The site on this peptidyl-prolyl cis-trans isomerase poses a mixed chemical problem. Aromatic and aliphatic side chains sit among threonines, amides and acids, so a binder has to cover greasy surface without stranding the polar groups beside it. Every structure and binding effect here is a computed prediction and may be mistaken.

Target sequence: MRKSLFLLPLLLLFAACDATDSDVASANSTVTVNYTGTLEDGTVFDQAQGATFNLAQTIPGFRDGVAGMRIGEQRTFVVPPEQGYGAQGVPGTIPPNATLTFEVELVDVL

Starting binder, 72 residues: QNEMLEFRNFMKEVMEIIEEAVEKGEFTEEVLEELIKLFKKHGFPNFSEEQFKKVIEKMKEKAEKKLEEKKQ

Structure prediction before any mutation:
């Protein structure tokens, strides 16, 4: 019968390095945020509280805007269409070539 | 297709499943297998099953901490 191993030494070296980075989002972090997204005319096209994103799965402008945030930080940033939804937009929601403004609060880094 | 919103909606569903299971004391391997099955059915480019499992573990830990705070 296999039992738990007593030898897991390798992870300890790198676990100490991770402790100082846990409060800061990176470009591939999974994060929890509160956010509001608005179009140039002030229309809210999206908002949520406690939303979970992996930043690599987001539009480049959102990823780049959130990377480097600390837990509890609020940030407002502008996403040009080439870093957003481009010429296609999102039918019914985001028009073609839209510039987006995001207001984001970083709640957690998972 | 809007991958950003699809990912958010998917992870909202995952978090609800995890929180419910932890509150009932029923977060078992069966629940983990169901979550991985949901992940495989959905499919997200550039987000691996290994990454998803790590997120589940962190979400579970946070749900357990939240539950323990309620018991004080």
């Amino acid at each position: 019968m296999r039992k738990s191993l007593f030898l897991l030494p390798l992870l300890l070296l790198f676990a100490a390095c991770d402790a100082t980075d846990s409060d800061v989002a990176s470009a591939n972090s999974t994060v929890t945020v509160n956010y509001t997204g608005t179009l140039e005319d002030g229309t809210v096209f999206d908002q949520a509280q406690g939303a979970t994103f992996n930043l690599a799965q987001t539009i480049p402008g959102f990823r780049d805007g959130v990377a480097g945030m600390r837990i509890g930080e609020q940030r407002t940033f502008v996403v040009p269409p080439e870093q957003g939804y481009g010429a296609q937009g999102v039918p019914g929601t985001i028009p073609p070539n839209a510039t987006l403004t995001f207001e984001v609060e970083l709640v957690d880094v998972l | 297709q809007n991958e950003m919103l699809e990912f958010r909606n998917f992870m909202k569903e995952v978090m609800e499943i995890i929180e419910e299971a932890v509150e009932k004391g029923e977060f078992t391997e069966e629940v983990l297998e169901e979550l991985i099955k949901l992940f495989k059915k959905h499919g997200f480019p550039n987000f691996s099953e290994e990454q998803f499992k790590k997120v589940i573990e962190k979400m579970k830990e946070k749900a357990e901490k939240k539950l323990e705070e309620k018991k004080q």

At the start, helix 1 of the binder sets M4 against target F53, T58 and F62, with F7 and M11 along the target stretch around T52. Binder R8 hydrogen-bonds to target Y35 and forms a salt bridge with target D46. A binder loop passes target N54 and Q57, and helix 3 covers target T30, D108 and L110. This design is the current lead until a variant displaces it.

## Trial 1: Two positions in helix 1

With E3P/M15R, predicted binding is greatly improved, and the variant becomes the current lead. Binder M15 has no steady partner, whereas arginine reaches the backbone of target G50 and forms a hydrogen bond. Binder E3 only brushes target Q57, and proline gives up even that. Proline is often comfortable in a helix's first turn and may steady it. Since the changes arrive together, neither can claim the gain.

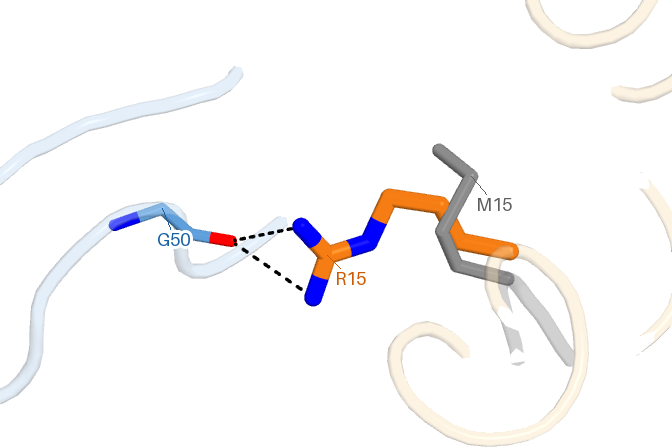
Binder M15R beside target G50, with the old side chain gray, the new one orange and the target blue. These views use one predicted model apiece and draw its polar contacts as dashes; the text counts only contacts that most of the models share.

## Trial 2: An acid in helix 3

Q51E leaves predicted binding essentially unchanged, so it is not kept. Binder Q51 grazes target N54, while glutamate has no lasting contact. Elsewhere, binder K62 settles against target D108 and L110, without an evident net benefit.

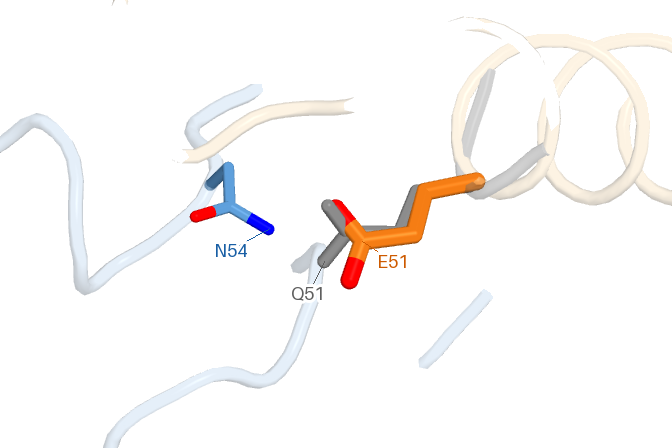
Binder Q51E near target N54.

## Trial 3: Positions 11 and 58

Predicted affinity falls sharply with M11L/K58E, which is dropped. In the current lead, binder M11 rests on target T52 and binder K58 on target L110. The variant cannot be placed reliably, so its contacts are unknown. Branched leucine may fit less well than flexible methionine, or glutamate may be unwelcome near target D108. Either change could be responsible.

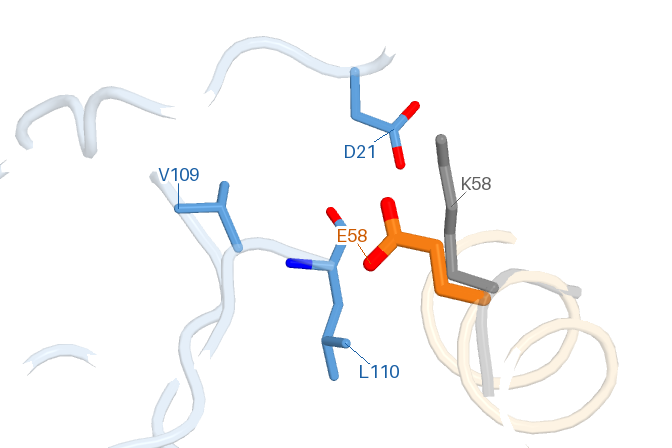
Binder K58E with target D21, V109 and L110, the variant overlaid on the earlier design's pose.

## Trial 4: Further along helix 3

K66R makes no appreciable difference to predicted binding, and the current lead stands. Neither side chain holds a steady target contact, as fits a charge-preserving swap outside the interface. Binder K62 again gains contact with target D108 and L110, to no clear effect.

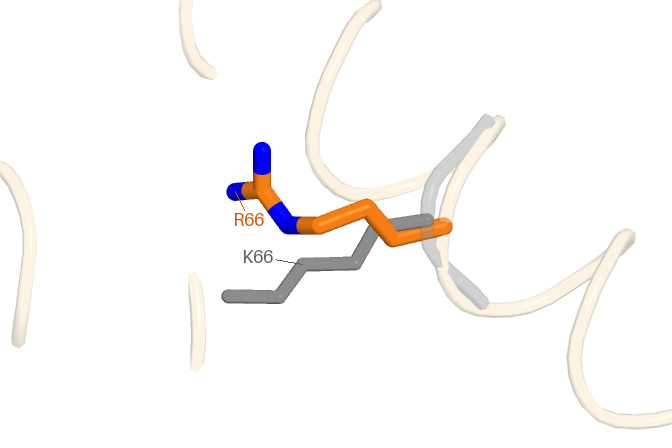
Binder K66R, with no target residue near enough to draw.

## Trial 5: The binder loop

The F44Y/N46D variant is predicted to bind more tightly and takes over as the current lead. Binder F44 only skims target Q57, but tyrosine lies properly against it. A ring with a polar hydroxyl plausibly suits this amide better than plain hydrocarbon. At binder position 46, a light touch on target Q57 spreads to target N54 and A56 as well. This trial alone cannot divide the credit.

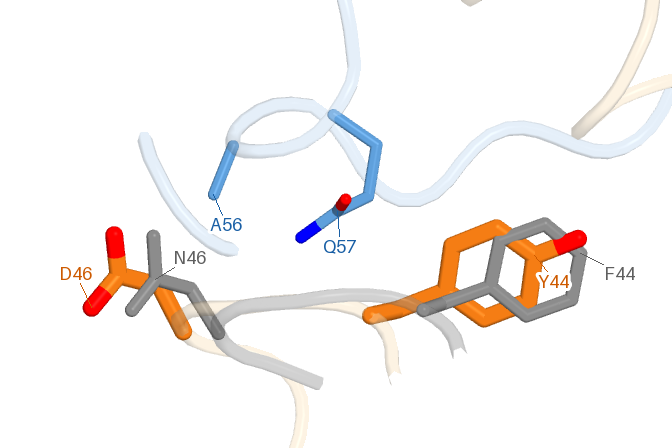
Binder N46D and F44Y beside target A56 and Q57.

## Trial 6: Positions 4 and 58

M4L/K58Y greatly reduces predicted binding and is set aside. In the current lead, binder M4 nestles among target F53, T58, I59 and F62, while binder K58 lies on target L110. No trustworthy arrangement emerges for the variant. Leucine may lack the reach for that hydrophobic patch, or tyrosine may be too bulky at 58, but the two effects are not separated.

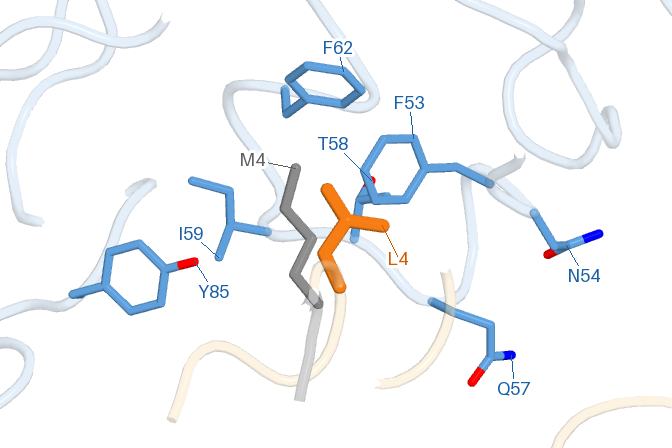
Binder M4L among target F53, N54, Q57, T58, I59, F62 and Y85, the variant overlaid on the earlier design's pose.

## Trial 7: Positions 11 and 51

The M11D/Q51N variant is predicted to bind far more weakly and is not carried forward. Binder M11 had covered target T52, and binder Q51 had lightly touched target N28 and N54. The variant's placement is too uncertain to read. Aspartate is the likelier suspect, since it puts a short, charged group where a nonpolar chain made contact, but Q51N cannot be excluded.

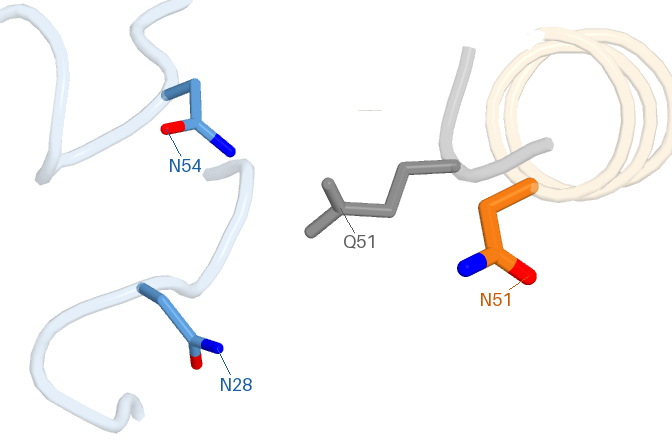
Binder Q51N near target N28 and N54, the variant overlaid on the earlier design's pose.

## Trial 8: The hydroxyl at position 44

Reverting with Y44F reduces predicted binding, so tyrosine stays. The ring's close contact with target Q57 fades to a graze, and binder R8 loses contact with target A48. This single change shows that the hydroxyl matters in the model, perhaps by seating the ring, as no hydrogen bond to the target is seen for it. It does not settle whether N46D also helps.

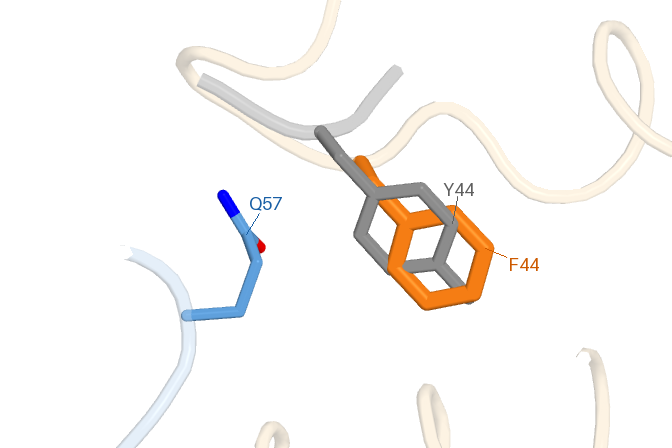
Binder Y44F beside target Q57.

## Trial 9: A branched residue at 15

Predicted binding is about the same with R15I, and arginine is retained. In the current lead, binder R15 only brushes target G50, and isoleucine brushes target T52 instead. Binder P3 also picks up contact with target Y85. Arginine therefore looks dispensable here, which cautions against crediting its hydrogen bond for the gain in trial 1.

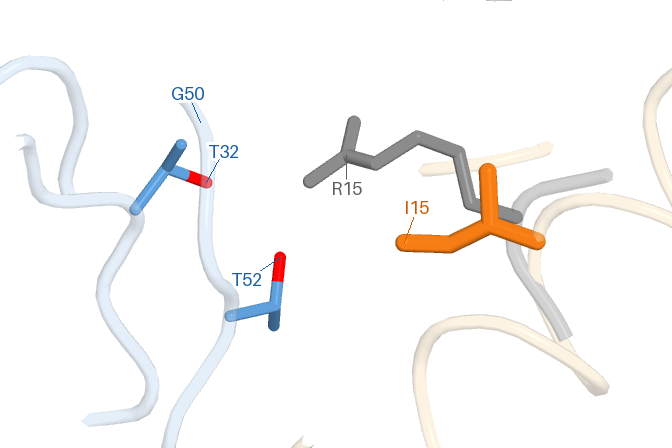
Binder R15I with target T32, G50 and T52.

## Trial 10: Loop positions 46 and 47

D46G/F47N sends predicted affinity steeply down and is discarded. Binder F47 lies against target N54 and Q57; asparagine keeps contact with N54 and hydrogen-bonds to it, but lets go of Q57. Glycine at binder 46 loses the faint contact with target A56. Binder F7 also parts from target Q57, and binder R8 from target A48. A new hydrogen bond apparently cannot make up for a lost ring, a floppier loop, or both.

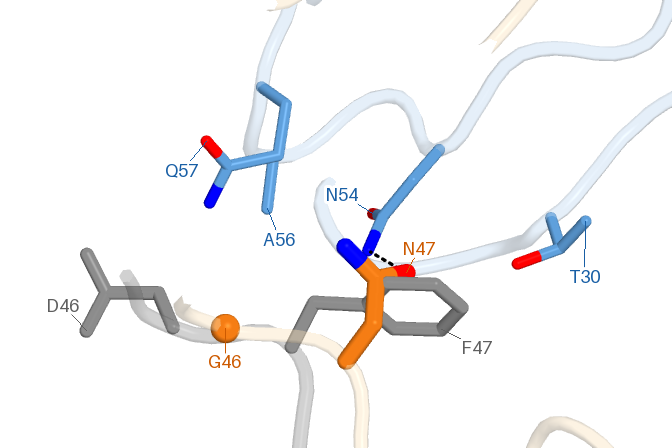
Binder F47N and D46G with target T30, N54, A56 and Q57.

## Trial 11: Polar groups facing threonines

For M11H/V55N, predicted binding is greatly reduced, leaving the current lead in place. Both new residues keep the old contacts and add hydrogen bonds, binder H11 to target T52 and binder N55 to target T30. Binder N55 also reaches target L110, and binder F7 meets target T52. However, binder M59 loses target T52 and binder R8 loses target A48. One reading is that the new bonds fail to repay the cost of stripping water from polar side chains. Threonine carries a methyl group too, and may be better served by nonpolar cover.

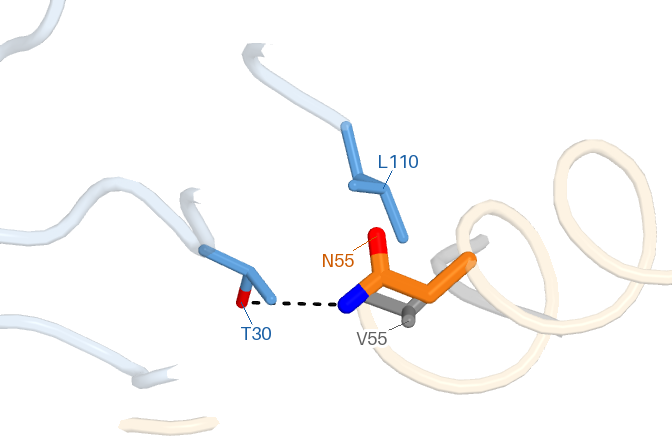
Binder V55N with target T30 and L110.

## Trial 12: Larger residues in helix 3

Q51H/V55M is predicted to bind much more weakly and is not adopted. Binder position 51 trades glancing contacts with target N28 and N54 for one with target L110. Methionine at binder 55 keeps valine's contact with target T30 and extends to L110. Binder F7 gains target T30, and binder K58 hydrogen-bonds to the backbone of target V109.

Meanwhile, binder N2 loses its hydrogen bond to target Y85, binder M4 leaves target F62, and binder F7 leaves target Q57. The pattern suggests that added bulk tilts the binder, drawing helix 1 away from its hydrophobic patch.

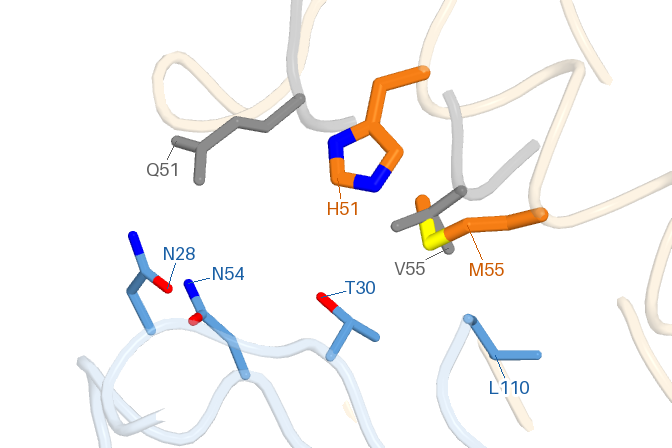
Binder V55M and Q51H with target N28, T30, N54 and L110.

## Trial 13: Isoleucine at position 4

With M4I alone, predicted affinity falls heavily, and methionine stays. Binder M4 spans target F53, T58, I59 and F62, while the isoleucine variant yields no dependable complex. Being hydrophobic is evidently not enough. The patch probably needs a long, flexible, unbranched chain, which would also fit the result with leucine in trial 6.

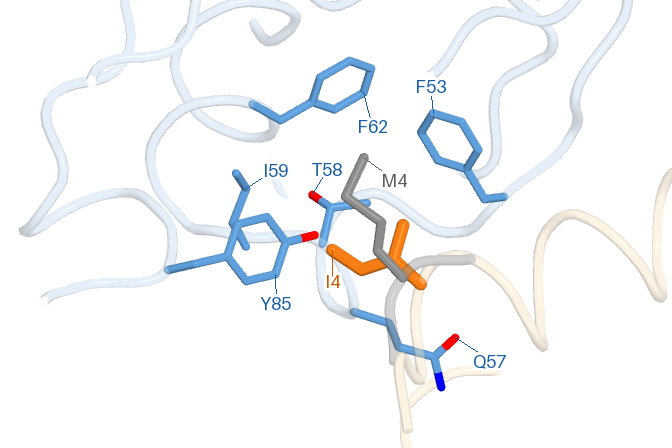
Binder M4I among target F53, Q57, T58, I59, F62 and Y85, the variant overlaid on the earlier design's pose.

## Trial 14: Two reversions

Predicted binding is reduced by R15M/Y44F, so neither change is kept. Binder position 15 loses its slight contact with target G50, and the ring at binder 44 again loosens from target Q57. The outcome resembles that of Y44F alone, so the missing hydroxyl may be explanation enough.

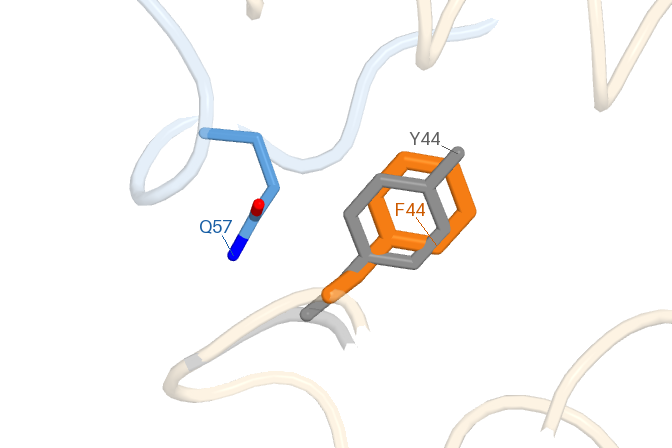
Binder Y44F next to target Q57.

## Trial 15: The acid at 51 again

Predicted affinity rises with Q51E, and this variant becomes the current lead. Binder Q51 grazes target N28 and N54, whereas glutamate has no steady target partner, so the contacts do not explain the gain. The same change was neutral in trial 2, before F44Y/N46D. Its value may depend on that loop, or partly reflect variability in the predictions.

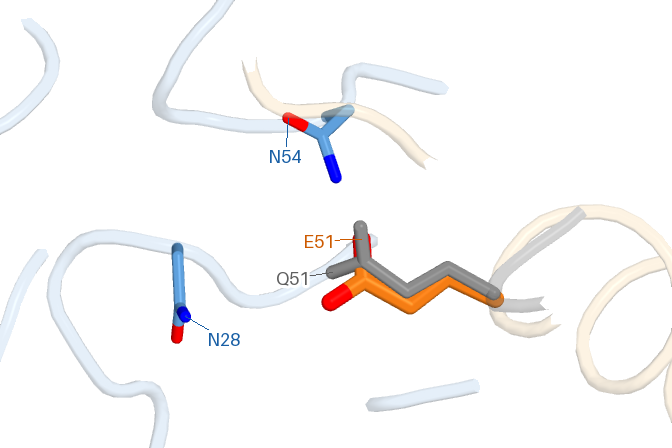
Binder Q51E near target N28 and N54.

## Trial 16: The N-terminus

Q1S greatly reduces predicted binding and is left out. Binder Q1 makes only fleeting contact with target V90 and P91, yet with serine the binder cannot be positioned with any certainty. Such light contacts do not account for so large an effect.

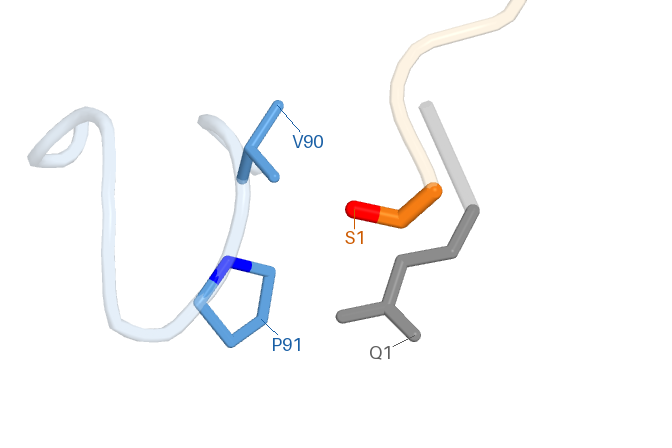
Binder Q1S near target V90 and P91, the variant overlaid on the earlier design's pose.

## What this target wants

The best design overall comes from trial 15 and carries E3P/M15R/F44Y/N46D/Q51E. It is predicted to bind far more tightly than the start, with a confidently modelled interface.

Final binder: QNPMLEFRNFMKEVREIIEEAVEKGEFTEEVLEELIKLFKKHGYPDFSEEEFKKVIEKMKEKAEKKLEEKKQ

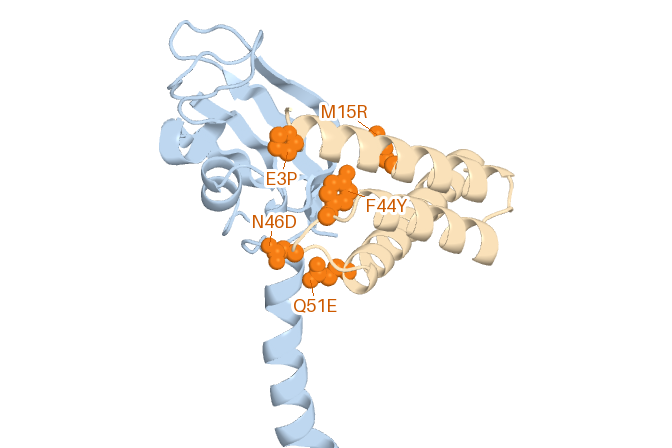
The whole final complex, target pale blue and binder pale orange, with side chains that differ from the start as orange spheres.

The predictions favor a flexible methionine at binder 4 for the patch of target F53, T58, I59 and F62, and tyrosine over phenylalanine at binder 44 against target Q57. They also favor keeping nonpolar binder M11 on target T52, compact binder V55 on target T30, aromatic binder F47 on target N54, and binder K58 along target L110, although these were only changed in pairs.

Other contacts look useful but were never varied. Binder R8 engages target Y35 and D46, binder K62 pairs with target D108, binder N2 bonds to target Y85, and the backbone of binder P45 bonds to target Q57. Binder F7 and M59 supply further nonpolar cover.

Around the edges, binder position 15 accepts arginine or isoleucine, and 66 either lysine or arginine. The predictions favor retaining binder P3, D46, E51 and Q1, for less clear reasons. They disfavor branching at binder 4, extra bulk around binder 51 and 55, and trading nonpolar contact for polar side chains, even when the trade adds a hydrogen bond.